# Nanobody substitutions against a RidA family protein

The target is a RidA family protein from Alphaproteobacteria.

Target sequence: MVIPTDRAQAAYDQIHYAPARRAGDYLYISGVIAGPRAGEGRDAAAFKDQARRAFRTIEATLKAEGLTFADVTMINSFHVWNGPGFTGSREEQFATFSAAKDEFMPAPHPAWTAVGTTGLLAPDGVVEIQMIAYAPKRGGRR

Starting nanobody binder, numbered sequentially like the target: QVQLVESGGGLVQVGGSLRLSCVVSGSIFPYSRVGWYRQAPGKRREMVADIDFLFDTDYAGSVKGRFTISRDNAKKTSYLQMNNVKPEDTGVYYCRLHSKDDYWGQGTQVTVSS

This is the structural model for those sequences.
């Protein structure tokens, strides 16, 4: 079980949510939501920065386990195409997300499922990003 | 119904400290973003601090390092700890609960005296 910060410990204790959990040879990383904070824009340029922020959050979780994005084998992205957090088409949102993803996740590329949803727990959330990484225990790398 | 009640405002000397509280009625509190906003006379309401349901925080540049937002889901309460206050911190402080809908408290006055 991965608790990388005091804030993550508070969420674990009060919401019963872990940022990541190891089971067998895999690390299951909880969804991270990209979307505008107070004062941020809702266009594609703003969303790209918000996606980068979400990827940096996931990177910190991976780093706490000695991993990088190269260890990620599966990404699921859950998109709010028609929500208040993003102005633009589904195609523009996905292209913008994909460009941000490419800045962090080079080859070899993970398996990917991308789907639409009517909303996320964060009301202005644009996309929730879930990942699974190959993370064998040190003794289990044989 | 969701209602928000701020308390803890008052007169504080420059460099002093004050803790504001926002008590929220309703079951949506643990899953909502909570924010503190302020409005000085003749100015627009501005964001001061906010904390999401995963305890991630954000602060206005003018208060970063001096103010701390927190939440206690068991008490359905958000706190704003104001340290090293300055005259520009004077204003009415409002609690905001942002979920599907927006909810605001009535405000509590903070006055920083020299």
């Amino acid at each position: 079980m991965v608790i990388p910060t005091d804030r993550a410990q508070a969420a674990y204790d009060q919401i019963h949510y872990a940022p990541a959990r190891r089971a067998g040879d895999y690390l299951y990383i909880s969804g991270v939501i990209a979307g505008p904070r107070a004062g941020e824009g809702r266009d594609a340029a703003a969303f790209k920065d918000q996606a980068r922020r979400a990827f940096r959050t996931i990177e910190a979780t991976l780093k706490a386990e000695g991993l990088t994005f190269a260890d990620v084998t599966m990404i699921n992205s859950f998109h709010v195409w028609n929500g208040p957090g993003f102005t633009g088409s589904r195609e523009e949102q996905f292209a913008t997300f994909s460009a941000a993803k490419d800045e962090f996740m080079p080859a070899p590329h993970p398996a990917w499922t991308a789907v639409g949803t009517t909303g996320l727990l964060a009301p202005d959330g644009v996309v929730e990003i879930q990942m699974i990484a190959y993370a064998p225990k040190r003794g289990g790398r044989r | 119904q969701v209602q928000l009640v701020e308390s803890g405002g008052g007169l504080v000397q420059v460099g002093g400290s004050l803790r504001l509280s926002c008590v929220v009625s309703g079951s949506i509190f643990p899953y909502s973003r909570v924010g503190w906003y302020r409005q000085a006379p003749g100015k627009r309401r501005e964001m001061v601090a906010d904390i999401d349901f995963l305890f991630d925080t954000d602060y206005a540049g003018s208060v970063k390092g001096r103010f701390t937002i927190s939440r206690d889901n068991a008490k359905k309460t958000s706190y704003l700890q104001m340290n090293n206050v300055k005259p520009e911190d004077t204003g009415v402080y409002y609690c905001r609960l942002h979920s599907k809908d927006d909810y605001w408290g009535q405000g509590t006055q903070v006055t920083v005296s020299s």

All structures and outcomes here are computed rather than measured, so real binding may differ.

## Variant 1: F to I at position 55

Is this CDR2 variant predicted to bind better or worse than the starting design?

Result: Worse. Binder F55 packs against target R7, A10, A11 and Q14, whereas the I55 variant cannot be placed reliably on the target. This helical patch probably needs the broad ring, so F55 stays.

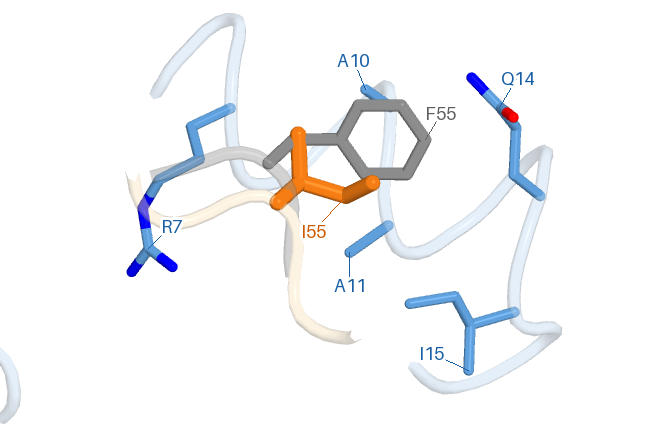
F to I at position 55 near target R7, A10, A11 and Q14, with the old side chain gray, the new one orange and target residues blue. Throughout, dashed lines are the polar contacts of just the one model drawn; the text follows the consensus of the predictions, so the two can differ.

## Variant 2: R to N at position 33, D to Y at position 56

Do these substitutions reduce predicted affinity?

Result: No, they raise it, and both carry forward. In CDR1, binder N33 grazes target P123, where R33 had no stable contact. In CDR2, Y56 packs against target R7, which D56 only brushed.

Binder L54 gains a backbone hydrogen bond to target R7 and binder H98 a hydrogen bond to target D124, while F55 loses its R7 contact. Neither substitution can take the credit alone.

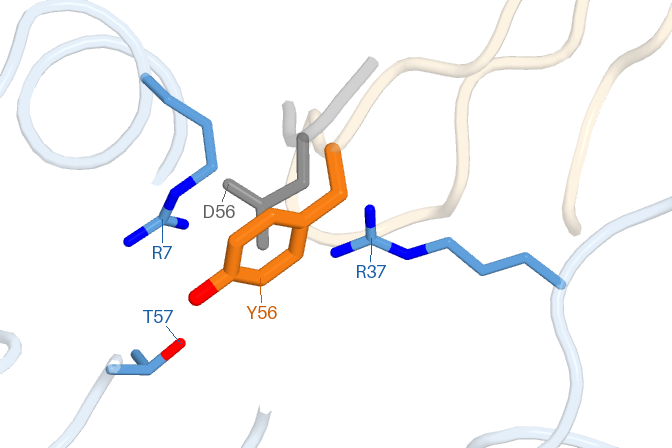
D to Y at position 56, with target R7, R37 and T57.

## Variant 3: D to H at position 58

What is the predicted verdict: tighter, looser or the same binding?

Result: About the same, so D58 stays. Both side chains at this CDR2 position rest against target R37, suggesting that the contact does not need a negative charge.

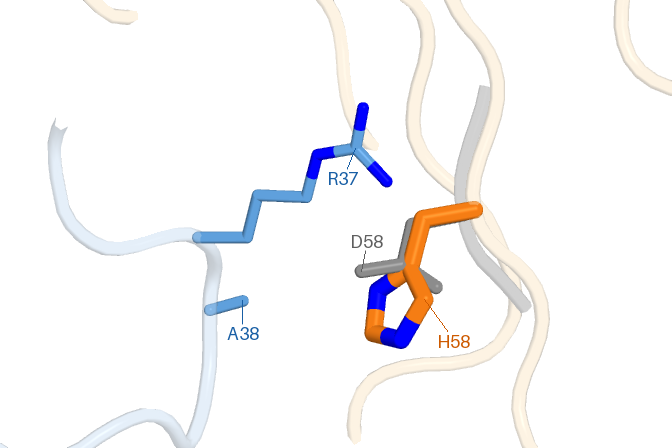
D to H at position 58, with target R37 and A38.

## Variant 4: L to E at position 54

Would this substitution be a step backward in predicted binding?

Result: No, a step forward, and E54 is kept. Like L54, this CDR2 residue packs against target Y17 and makes a backbone hydrogen bond to target R7. It adds a hydrogen bond to Y17, and binder F55 regains its R7 contact. A carboxylate may suit a site bordered by a tyrosine hydroxyl and a positive arginine.

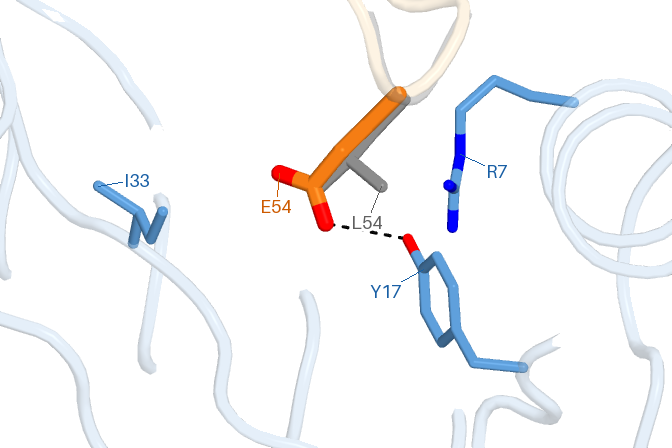
L to E at position 54, with target R7, Y17 and I33.

## Variant 5: T to E at position 57

Is this variant expected to bind better or worse than the best design so far?

Result: Neither; about the same. Binder T57, in CDR2, has no lasting contact with the target, and E57 finds none either. The threonine stays.

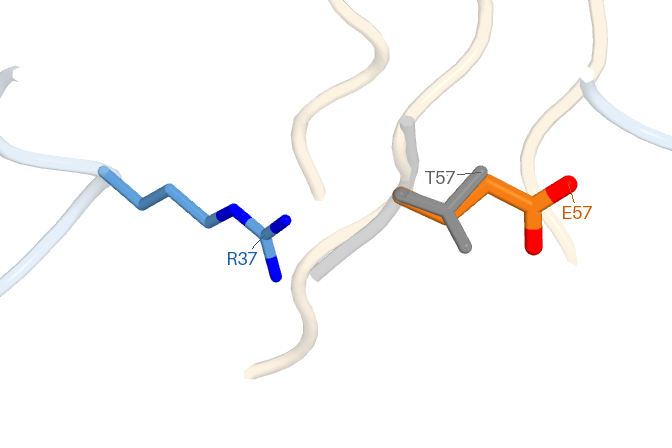
T to E at binder position 57, with target R37.

## Variant 6: Y to T at position 56

Does this substitution reduce predicted affinity?

Result: Yes, so Y56 stays. The tyrosine packs against target R7 and R37 and hydrogen-bonds to R7. Threonine only skims both, and binder F55 loses its R7 contact. A short side chain probably cannot replace a ring lying against these long arginines.

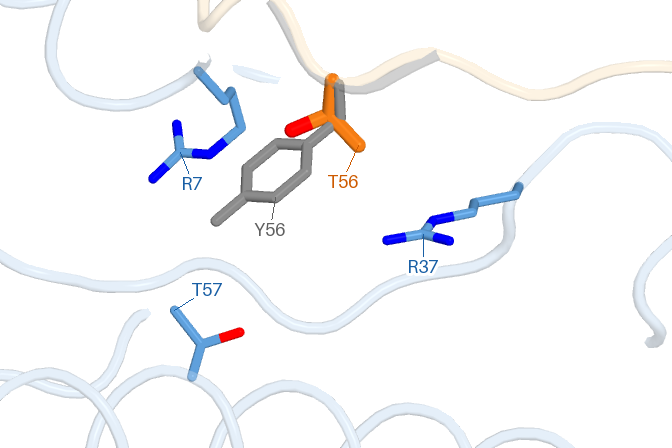
Y to T at position 56, with target R7, R37 and T57.

## Variant 7: F to W at position 53

Is the modelled binding tighter, looser or the same?

Result: Looser, so F53 stays. In CDR2, it packs against target L121 and A122. Tryptophan keeps L121 but trades A122 for target I15, suggesting that the larger ring fits this nonpolar loop patch less well.

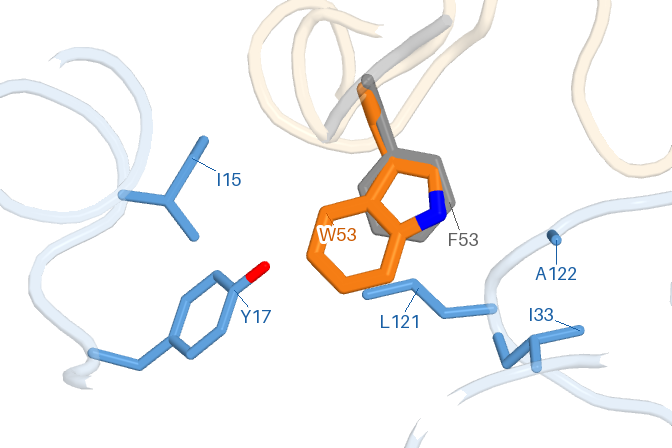
F to W at position 53, with target I15, L121 and A122.

## Variant 8: P to R at position 30, Y to L at position 31, F to I at position 53

Would these substitutions set predicted binding back?

Result: No, they advance it, and all three carry forward. In CDR1, binder R30 brushes target Q14, where P30 brushed target I15. Binder L31 keeps the packing on target L121, and I53 keeps that on L121 and A122, so these nonpolar contacts evidently need no aromatic ring.

Binder F55 adds target I15, and framework R71 gains a backbone hydrogen bond to target Q14, while E54 stops packing on target Y17. Smaller side chains may let the binder settle better, but no substitution is tested alone.

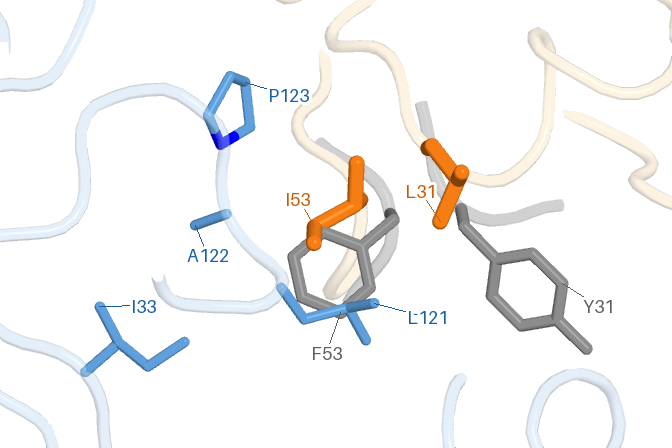
F to I at position 53 and Y to L at position 31, with target L121, A122 and P123.

## Variant 9: N to Q at position 33, Y to F at position 56, S to N at position 99

Is this variant predicted to bind better or worse than the best design so far?

Result: Worse, and none is kept. Binder N33 now packs against target P123, whereas Q33 only grazes target A38. Binder F56 keeps target R7 but exchanges R37 for target T57. In CDR3, N99 touches P123 as lightly as S99 does. Either lost contact could matter.

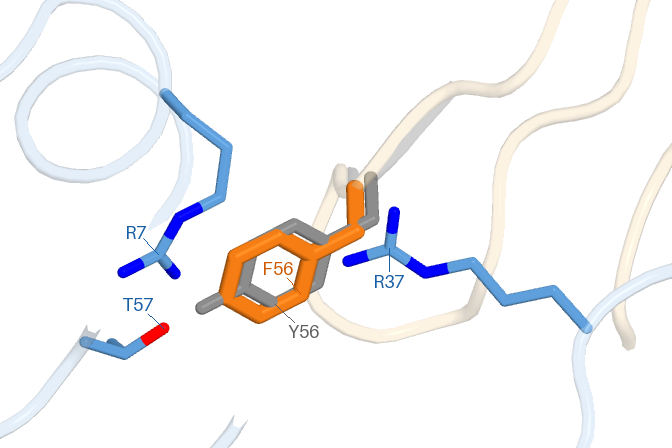
Y to F at position 56, with target R7, R37 and T57.

## Variant 10: S to A at position 32

Does this substitution lower the expected affinity?

Result: No, it leaves it about as is. Neither side chain at this CDR1 position makes a consistent target contact, which probably explains the indifference. S32 stays.

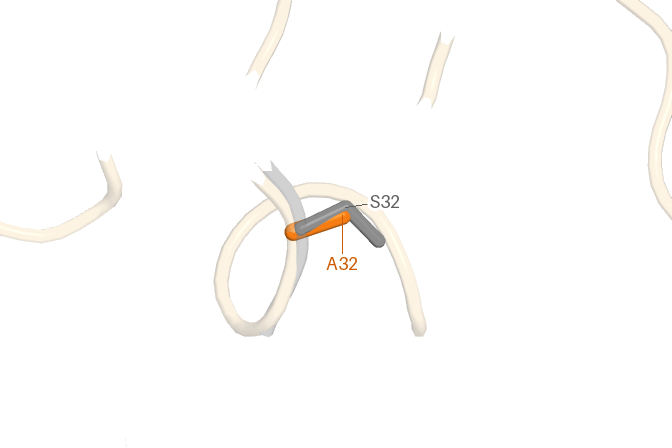
S to A at position 32, with no target residue close enough to draw.

## Variant 11: E to Q at position 54

What is the verdict on predicted binding: tighter, looser or the same?

Result: Looser, so E54 stays. Glutamine keeps both the backbone hydrogen bond to target R7 and the hydrogen bond to target Y17, so the contacts do not explain the drop. Since glutamate outperforms both leucine and the similarly shaped glutamine, its negative charge may be what helps.

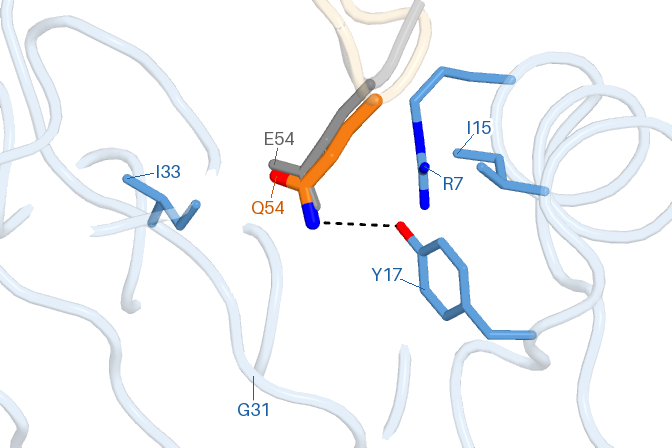
E to Q at position 54, with target R7, I15 and Y17.

## Variant 12: R to I at position 30, Y to D at position 56

Would this pair be a step backward?

Result: Yes, predicted binding worsens, and both are dropped. Binder I30 loses the light touch of R30 on target Q14. Binder D56 packs against target R7 but not R37, and F55 loses its R7 contact. This variant cannot apportion the blame.

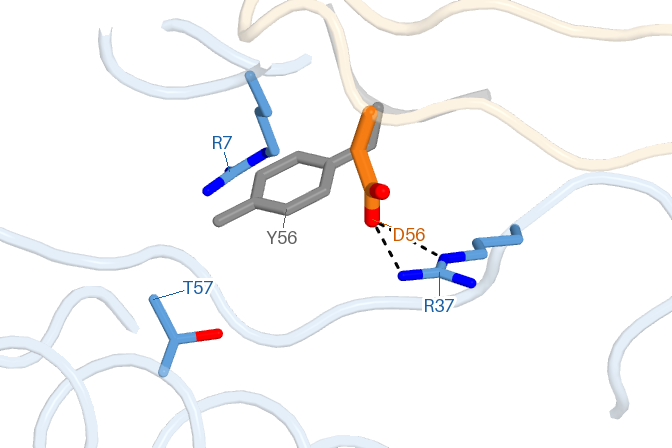
Y to D at position 56, with target R7, R37 and T57.

## Variant 13: Y to D at position 56

With this substitution alone, is predicted binding better or worse than for the best design so far?

Result: Worse, so Y56 stays. Aspartate keeps the packing on target R7 and replaces that on R37 with a salt bridge. However, binder E54 loses its hydrogen bond to target Y17 and sits near the like-charged target E128, while F55 loses R7. The salt bridge apparently cannot repay these costs.

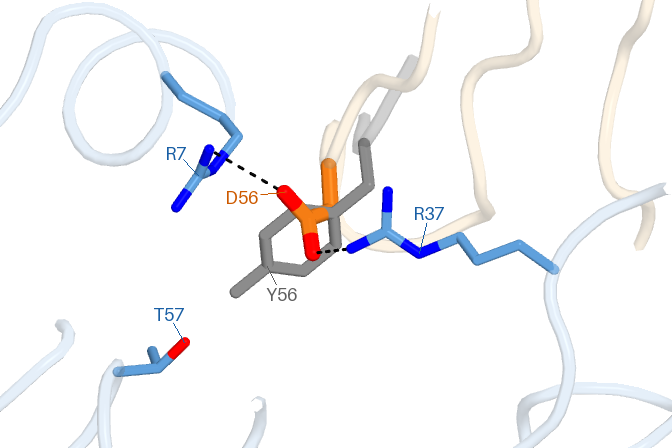
Y to D at position 56 alone, with target R7, R37 and T57.

## Variant 14: N to G at position 33, Y to W at position 56, D to E at position 58

Do these substitutions reduce the computed affinity?

Result: Yes, greatly, and none is kept. Binder G33 loses the packing on target P123. W56 retains target R7 and R37 and adds target T57. Binder E58 still packs against R37 and adds a salt bridge to it, but lies near the negative target E40.

Binder F55 also loses R7, and H98 loses its hydrogen bond to target D124. Weaker contact with the target's P123–D124 loop may contribute, though no single cause is isolated.

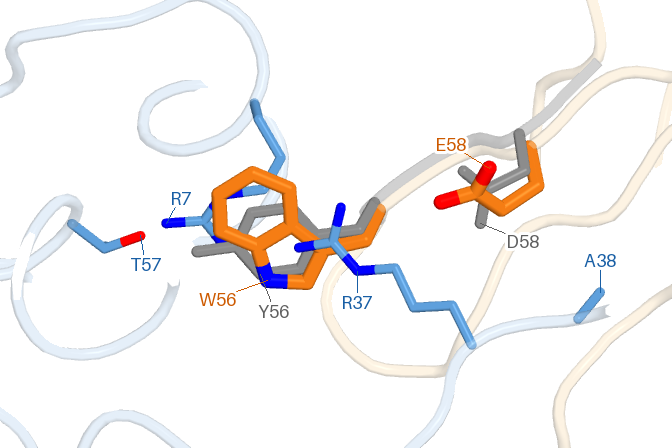
Y to W at position 56 and D to E at position 58, with target R7, R37, A38 and T57.

## Variant 15: H to Y at position 98

Is binding predicted to be tighter, looser or the same?

Result: Much looser, so H98 stays. This CDR3 histidine packs against target D124 and hydrogen-bonds to it. Tyrosine does neither and only brushes target A38 and P123, although binder S99 now packs on P123. The compact histidine ring probably places a hydrogen-bond donor where the longer tyrosine cannot.

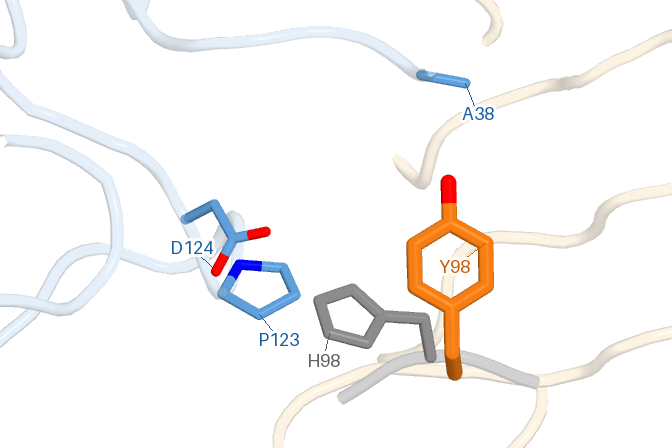
H to Y at position 98, with target A38, P123 and D124.

## Variant 16: Y to V at position 56

Would this substitution be a step backward?

Result: Yes, modelled binding worsens, and Y56 stays. Valine packs against target R7 but not R37. Binder F55 loses R7 and binder D58 loses R37. Like threonine, valine seems too short to span both arginines.

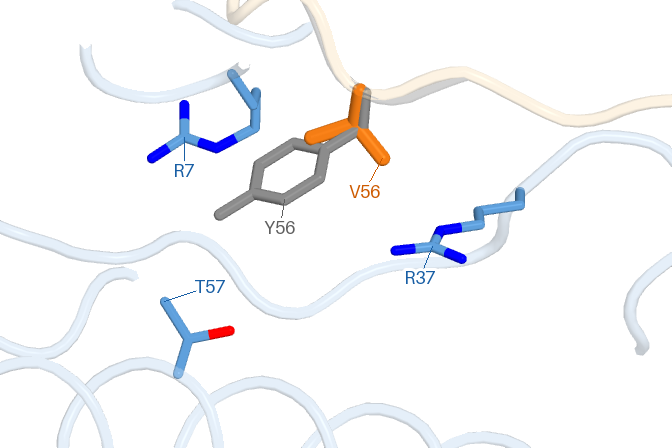
Y to V at position 56, with target R7, R37 and T57.

## Variant 17: R to K at position 30, Y to R at position 56

Is this variant expected to bind better or worse than the best design so far?

Result: Worse, and both are dropped. Binder K30 loses the faint contact with target Q14. Binder R56 still packs against target R7 and R37 but brings a positive charge close to both, and F55 loses R7. Repulsion is plausible, though the two substitutions are not separated.

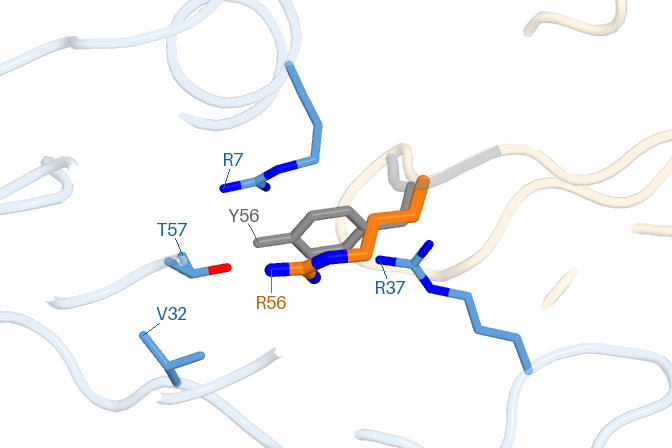
Y to R at position 56, with target R7, R37 and T57.

## Variant 18: D to T at position 58

Does this substitution reduce predicted affinity?

Result: No, it raises it, and T58 is kept. Binder D58 packs against target R37, whereas threonine packs against target A38. Histidine made no clear difference here, so the gain may come from a small branched side chain fitting against alanine, more than from removing the charge.

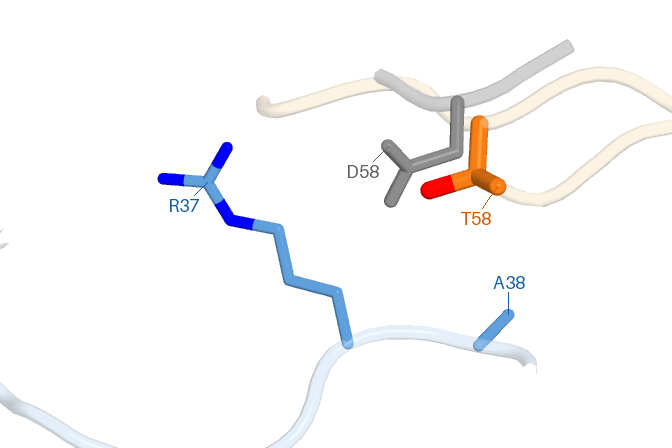
D to T at position 58, with target R37 and A38.

## What this target wants from a binder

The best design overall is variant 18. It is predicted to bind far better than the start, with moderate confidence in the modelled interface.

Final sequence: QVQLVESGGGLVQVGGSLRLSCVVSGSIFRLSNVGWYRQAPGKRREMVADIDIEFYTTYAGSVKGRFTISRDNAKKTSYLQMNNVKPEDTGVYYCRLHSKDDYWGQGTQVTVSS

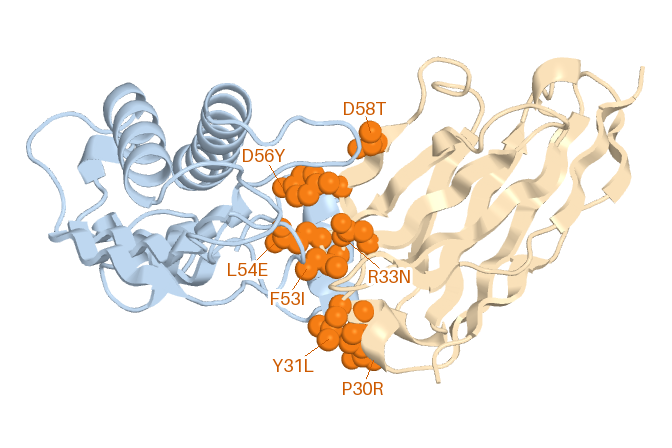
The final complex, with the target pale blue, the binder pale orange and side chains that differ from the start as orange spheres.

In the binder's CDR2, the predictions favor a broad ring, F55, against the target helix from R7 to I15. They favor an acidic E54 beside target Y17, Y56 across target R7 and R37, and a small T58 against target A38.

Facing the target's L121–D124 loop, they favor H98 as a hydrogen-bond partner for D124. The aliphatic binder L31 and I53 pack on L121, and binder N33 on P123, though these three arrive only in combinations. Framework R71 and N73 add backbone hydrogen bonds to target Q14, while binder positions 32 and 57 seem to contribute little.

The predictions argue against isoleucine at binder position 55, tryptophan at 53, glutamine at 54, tyrosine at 98, and short or charged side chains at 56. They also caution against giving up packing for a salt bridge: both variants that gain one to target R37 lose other contacts and fare worse.